# Nanobody mutations against a Prevotella CdiA domain

The target was a tRNA nuclease CdiA C-terminal domain-containing protein from Prevotella.

Target sequence: MYLDSEKSDKFKASTPDGKIEKFAMDVKTIGKTGKYIIKSTLEKASRQGARTVVLMQGTKKMTRQYVERQISLFQQKSPKRARDKMEYVIVVGASGNVHRHKLK

Starting nanobody, numbered sequentially along the chain: QVQLQESGGGLVQAGGSLRLSCTVSGRTPGIFTMGWFRQAAGKGREFVAAMLVQFDITYHTDSVKGRFTISKDSAKNTMYLQMNSLKPEDTAVYYCAHSNRFGNLTDPNNYGNWGQGTQVTVSS

Nothing was measured in the lab; every structure and every effect came from computational prediction.

## Step 1: I57V

Binder Ile57, in CDR2, lay against target Met56 and Val92. Shortening it to valine rendered the binder stickier in the prediction, and I57V entered the baseline, the best design so far.

The pose shifted: Val57 touched target Val27 and Met56, and binder Phe55 reached target Thr52. The smaller side chain may have let the loop settle more closely onto this hydrophobic surface.

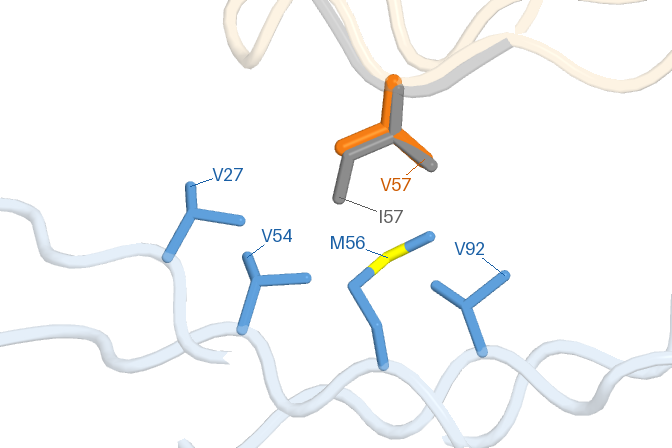
I57V near target Val27, Val54, Met56 and Val92, with the old binder laid onto the new pose, the old side chain gray, the new one orange and target residues blue. These views use one predicted model apiece and draw its polar contacts as dashes; the text goes by what most predictions agree on, which may be fewer bonds.

## Step 2: F102Y

Binder Phe102, in CDR3, rested on target Ile90, Val98 and Arg100. Adding a hydroxyl seemed to hurt predicted binding, so the baseline stood.

Tyr102 kept the same partners in a shifted pose. Its hydroxyl made no hydrogen bond to the target, and may have been costly to bury unpaired.

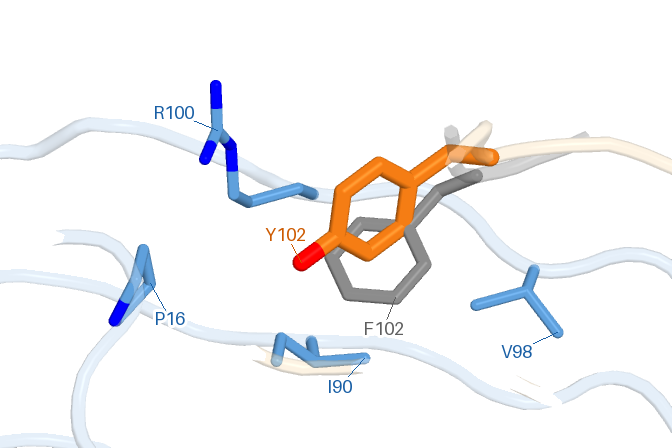
F102Y with target Pro16, Ile90, Val98 and Arg100.

## Step 3: L105P

Binder Leu105, in CDR3, touched target Gly96 and Val98 and shared a backbone hydrogen bond with Gly96. Following L105P, the complex showed severely impaired binding in the model, and Leu105 stayed.

No reliable pose emerged. Proline lacks an amide hydrogen and restricts the backbone, so it probably disrupted pairing with the target strand.

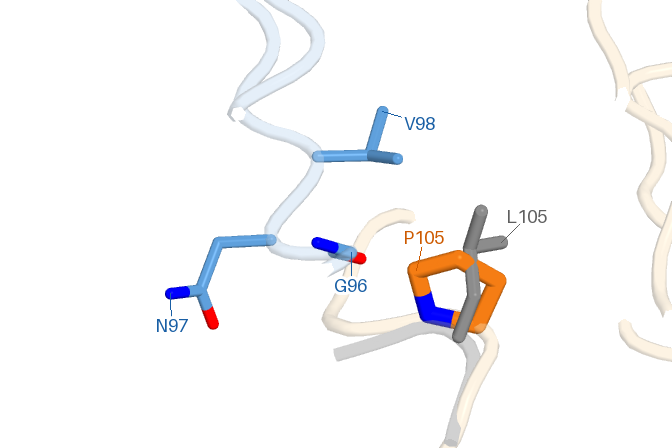
L105P laid onto the earlier pose, beside target Gly96, Asn97 and Val98.

## Step 4: N104Y

Binder Asn104, in CDR3, sat against target Asn97 and hydrogen-bonded to it. The thing to know about N104Y was that it greatly weakened the predicted interaction, and it was dropped.

The variant could not be placed with confidence. A bulky ring likely suited this close polar pairing less well than a small amide.

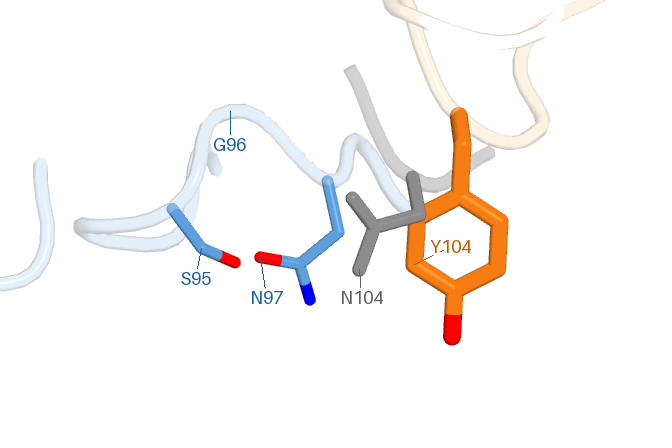
N104Y with target Ser95, Gly96 and Asn97.

## Step 5: T28D+Q54A+L105M

Binder Thr28 (CDR1) and Gln54 (CDR2) hydrogen-bonded to the backbones of target Lys10 and Phe11, respectively, while Leu105 held target Gly96 and Val98. Together the mutations rendered the binder far stickier in the model, and all three joined the baseline.

Asp28 only grazed target Lys10, Ala54 touched target Ala13, and Met105 kept leucine's contacts. In the shifted pose, binder Val24 and Ile31 reached target Lys10, and Ile31 met target Phe11 as binder Phe32 left it. A closer fit along this target loop may explain the gain, though no single mutation could be credited.

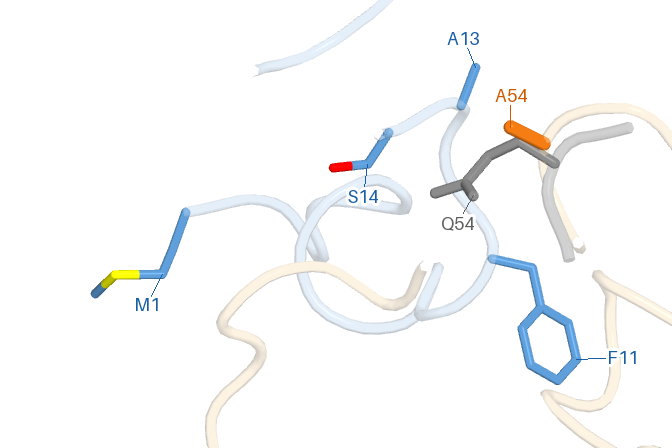
Q54A with target Phe11, Ala13 and Ser14.

## Step 6: F102Y

In the new baseline, binder Phe102 contacted target Pro16 and Asp17 as well as Ile90, Val98 and Arg100. The change to tyrosine seemed to hurt predicted binding badly and was not kept.

The pose moved, and Tyr102 retained only target Ile90 and Val98. Binder Phe32, Ala54 and Phe55 lost target Val98, Ala13 and Thr15, respectively. The hydroxyl, again without a target partner, may have displaced the ring.

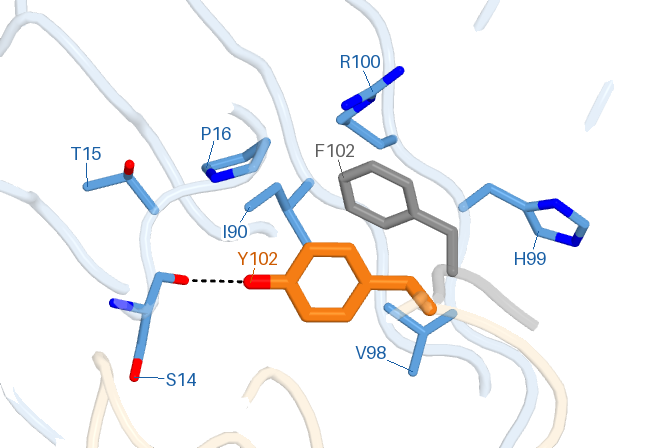
F102Y with target Thr15, Pro16, Ile90, Val98 and Arg100.

## Step 7: G26Y+F102H

The backbone of binder Gly26, in CDR1, hydrogen-bonded to target Lys10, and Phe102 sat between the target's Pro16 loop and its strands. Following G26Y+F102H, modelled binding was heavily impaired, and the baseline held.

Tyr26 made no lasting contact, and His102 kept only target Arg100. As the pose shifted, binder Val24 and Ile31 lost target Lys10. Either added bulk at 26 or a smaller, more polar ring at 102 could have been responsible.

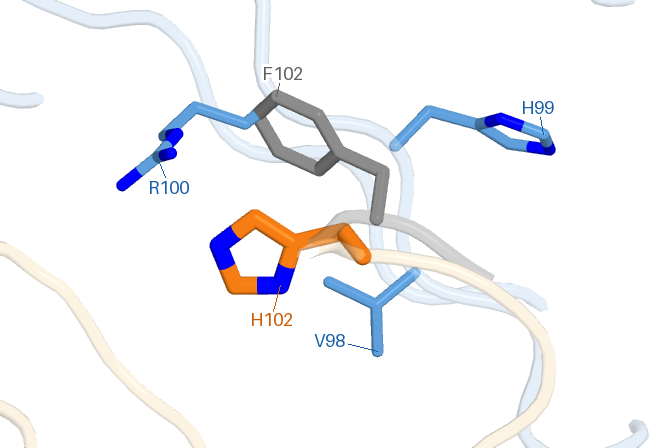
F102H near target Val98, His99 and Arg100, with the old binder laid onto the new pose.

## Step 8: F32A

Binder Phe32, in CDR1, spanned target Thr15, Pro16 and Val98. Trimming it to alanine sharply weakened the predicted interaction, so Phe32 remained.

Ala32 merely brushed target Ser14. Binder Phe102 picked up target Thr15, but binder Phe55 lost Thr15 and Val27. The ring probably filled the space between the target's loop and strand and supported its neighbors.

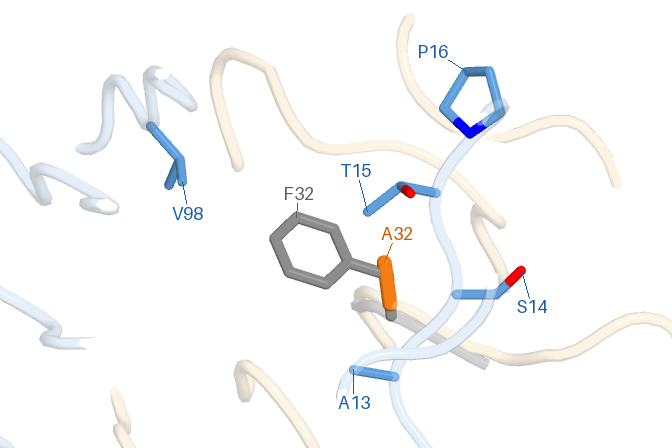
F32A with target Ser14, Thr15, Pro16 and Val98.

## Step 9: Y59Q+F102I

Binder Tyr59, in CDR2, covered target Ala94, Ser95 and Gly96 and hydrogen-bonded to the Ala94 backbone; Phe102 reached from target Pro16 to Arg100. The pair rendered the binder much less sticky in the prediction and was discarded.

Gln59 kept the hydrogen bond without the packing, and Ile102 touched only target Val98 and Arg100. The pose shifted, and binder Val24 and Gly26 let go of target Lys10. Losing broad aromatic surface at either position was a plausible cause.

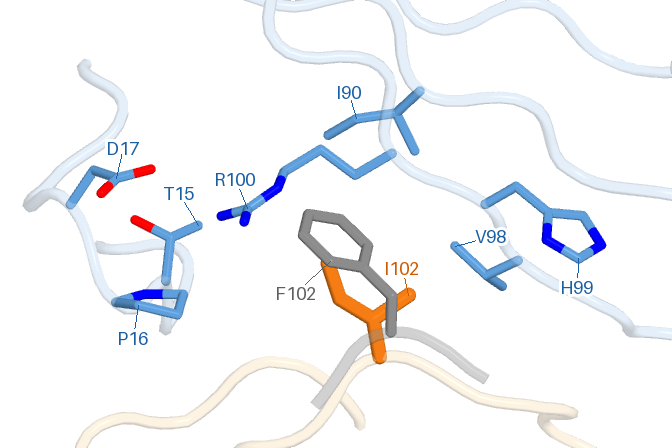
F102I with target Pro16, Asp17, Ile90, Val98 and Arg100.

## Step 10: G26A+F55I

Binder Gly26 bonded through its backbone to target Lys10, while Phe55, in CDR2, nestled among target Thr15, Ile20, Met25, Val27, Val54 and Ile90. The G26A+F55I change seemed to hurt predicted binding greatly, leaving the baseline in place.

Ala26 had no stable contact, and Ile55 reached only target Met25, Val27 and Val54. Binder Val24 and Ile31 also lost target Lys10. Isoleucine may have underfilled the hydrophobic pocket, or alanine may have disturbed CDR1.

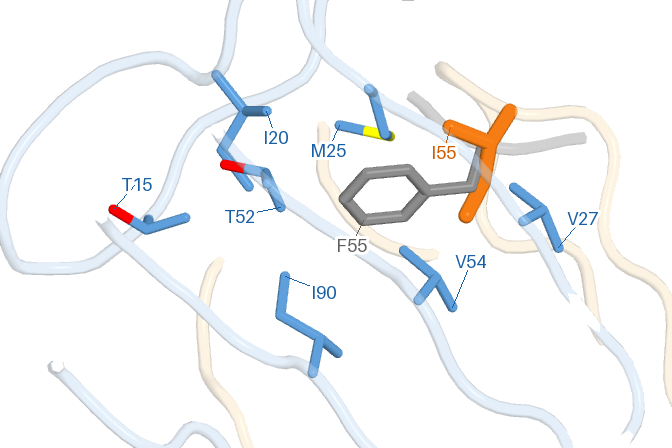
F55I with target Thr15, Ile20, Met25, Val27, Val54 and Ile90.

## Step 11: D28I+L52Y+A54Y

Binder Asp28 lightly touched target Lys10, while Leu52 and Ala54, both in CDR2, rested on target Val98 and Ala13, respectively. Following these mutations, the complex showed far poorer predicted binding, and none was retained.

No trustworthy pose remained to explain why. The tyrosines may have crowded the interface, and Ile28 removed a negative charge near a lysine.

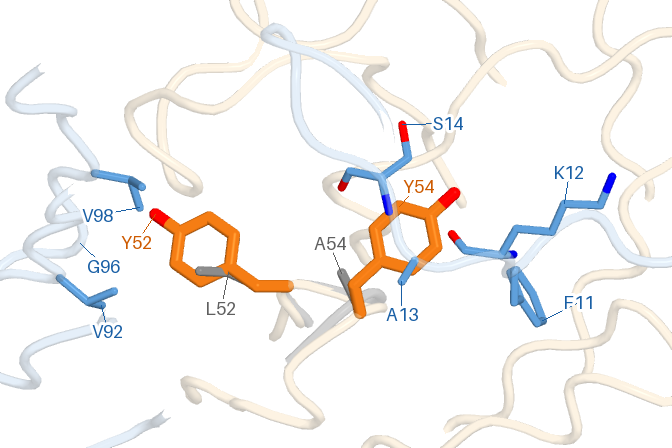
L52Y and A54Y laid onto the earlier pose, near target Phe11, Ala13, Val92 and Val98.

## Step 12: L52R

Binder Leu52 made a hydrophobic contact with target Val98. Arginine there drastically weakened the computed interaction, and leucine was kept.

The model found no dependable pose. A long, charged side chain was probably hard to accommodate against valine, consistent with a snug, nonpolar site.

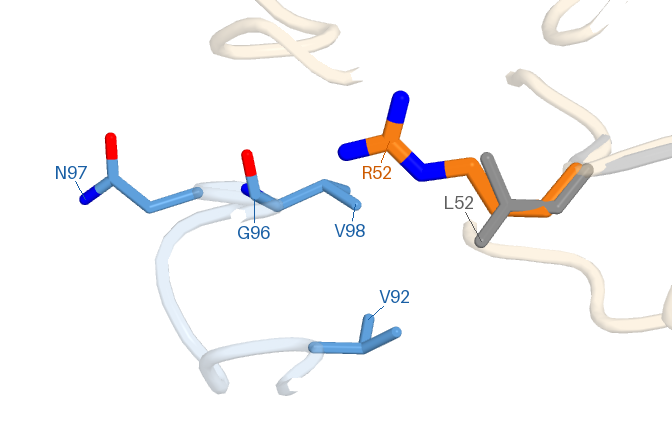
L52R laid onto the earlier pose, near target Val92, Gly96, Asn97 and Val98.

## Step 13: T106N

Binder Thr106, in CDR3, skimmed target Ser95 and Gly96. T106N rendered the binder less sticky in the model and was not carried forward.

Asn106 gained a hydrogen bond to the target Ser95 backbone, while binder Asn104 lost its packing on target Gly96. The new bond apparently did not repay the disturbance next door.

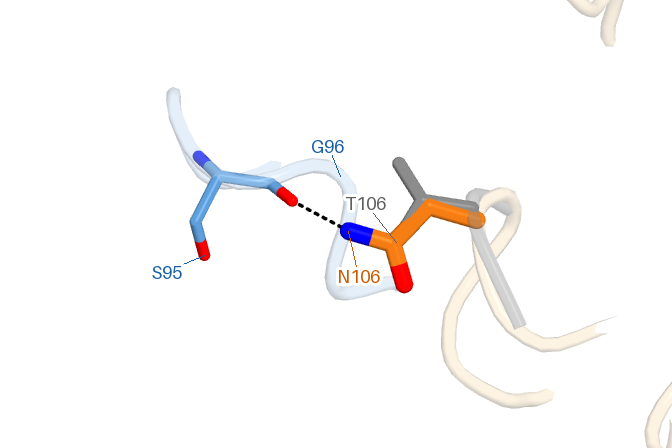
T106N with target Ser95 and Gly96.

## Step 14: D28T+A54S+N100T

Binder Asp28 and Asn100 (CDR3) lightly touched target Lys10 and Pro16, respectively, and Ala54 sat on target Ala13. The combined change seemed to hurt predicted binding severely, so the baseline stayed.

Neither threonine held a contact, and Ser54 just grazed target Met25. In the altered pose, binder Asn104 gained a hydrogen bond to the target Ser95 backbone, but binder Gly26 and Ile31 lost target Lys10, and Ile31 lost Phe11. Release of that loop likely mattered, whichever mutation caused it.

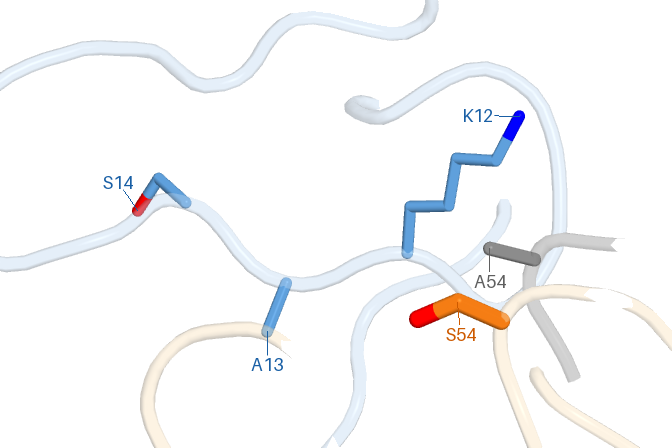
A54S with target Lys12, Ala13 and Ser14.

## Step 15: F32S

Binder Phe32 bridged target Thr15, Pro16 and Val98. Following F32S, predicted binding was greatly impaired, and the mutation was set aside.

Ser32 made no persistent contact and the pose moved. Binder Ile31 lost target Phe11, and binder Phe55 again lost target Thr15 and Val27. As with alanine, the missing ring was the likely cause.

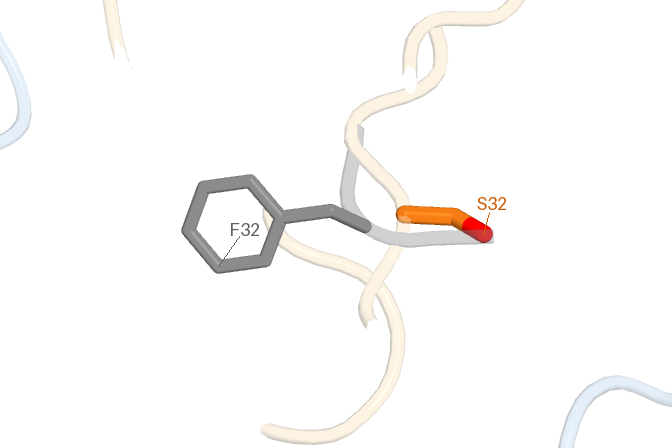
F32S with the old binder laid onto the new pose and no target residue close enough to draw.

## Step 16: F32G+Y59F

Binder Phe32 lay on target Thr15, Pro16 and Val98, and Tyr59 covered target Ala94 through Gly96, bonding to the Ala94 backbone. This pair strongly weakened the modelled interaction, and the baseline was unchanged.

Gly32 held no contact, while Phe59 kept target Ala94 and Gly96 but lost the hydrogen bond. The pose shifted, freeing target Lys10 from binder Val24, Gly26 and Ile31. Since shrinking Phe32 was already costly alone, the hydroxyl's value remained unclear.

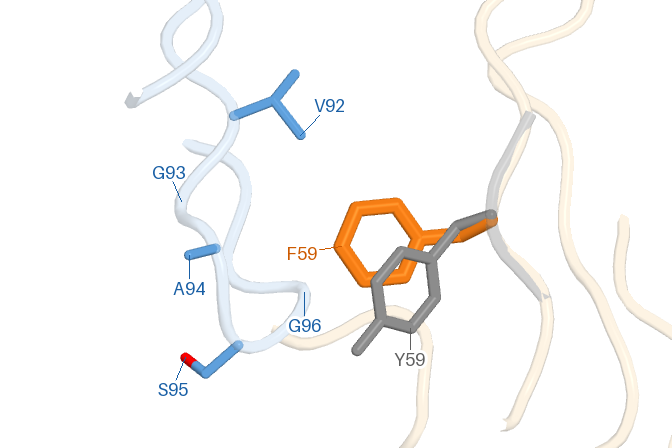
Y59F near target Ala94, Ser95 and Gly96, with the old binder laid onto the new pose.

## Step 17: P29D+F102Y

Binder Pro29, in CDR1, had no steady contact, and Phe102 touched target Pro16, Asp17, Ile90, Val98 and Arg100. The pair rendered the binder stickier in the prediction and became part of the baseline.

Tyr102 now hydrogen-bonded to target Thr15 and Asp17 and kept all of phenylalanine's partners except Val98. F102Y alone had fared far worse on this same baseline, so Asp29 made the difference, although it had no stable contact itself. Replacing proline may have relaxed CDR1 enough for the hydroxyl to find partners; the contacts did not reveal how.

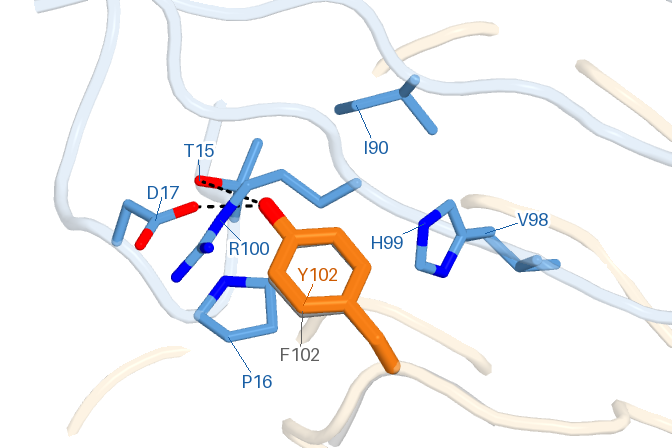
F102Y with target Thr15, Pro16, Asp17, Ile90 and Arg100.

## Step 18: F32A+Y102F+M105L

Binder Phe32 touched target Thr15, Pro16 and Val98, Tyr102 bonded to target Thr15 and Asp17, and Met105 held target Gly96 and Val98. The triple change seemed to hurt predicted binding badly and was not adopted.

Ala32 only brushed target Ser14, Phe102 fell back to target Ile90, Val98 and Arg100, and Leu105 matched methionine's contacts. Binder Val57 and Tyr59 gained contacts, but Phe55 once more lost target Thr15 and Val27. That echoed F32A alone, though the reversions may have contributed.

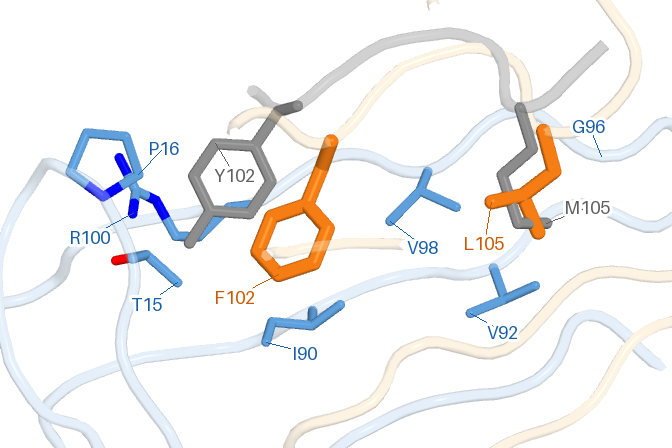
Y102F and M105L with target Thr15, Pro16, Ile90, Gly96, Val98 and Arg100.

## The resulting design

The best design, from step 17, carried T28D+P29D+Q54A+I57V+F102Y+L105M. It was predicted to bind far better than the start, with a confidently modelled interface.

Final sequence: QVQLQESGGGLVQAGGSLRLSCTVSGRDDGIFTMGWFRQAAGKGREFVAAMLVAFDVTYHTDSVKGRFTISKDSAKNTMYLQMNSLKPEDTAVYYCAHSNRYGNMTDPNNYGNWGQGTQVTVSS

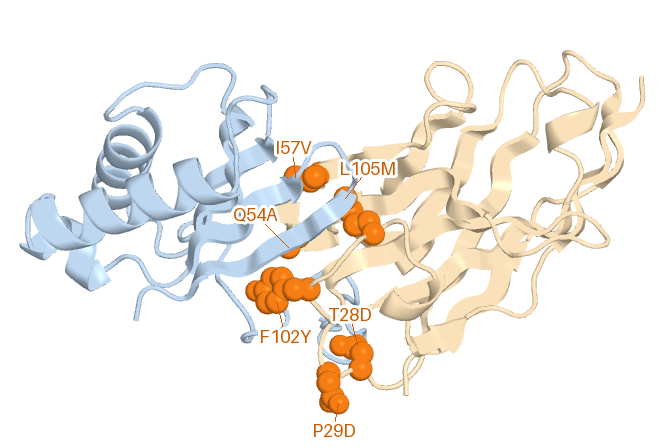
The final complex, with the target pale blue, the binder pale orange and side chains that differ from the start as orange spheres.

## What the target wanted

The predictions favored an aromatic core: binder Phe32 across target Thr15, Pro16 and Val98, Phe55 in the pocket around target Met25 and Ile90, and a six-membered ring at 102. Tyrosine there helped only alongside Asp29, when its hydroxyl had partners. Binder Leu52, Ala54 and Val57 supplied compact nonpolar packing, and Tyr59 covered the target's Ala94 turn.

They also favored CDR3 pairing with the target strand, through backbone bonds from binder Gly103 to target Val98 and Met105 to Gly96, with the Asn104 amide meeting target Asn97. On the other flank, binder Gly26, Ile31 and framework Val24 and Asn77 held target Lys10, which formed a salt bridge with Asp28 in the final model. Binder Val24, Val53, Lys72 and Ser74 surrounded target Phe11.

The predictions argued against small residues at binder position 32, arginine at 52, tyrosine at 104, proline at 105 and asparagine at 106. Replacing Gly26, Phe55 or Tyr59, or enlarging Ala54, also scored poorly, but only in combinations, so those cautions were less certain.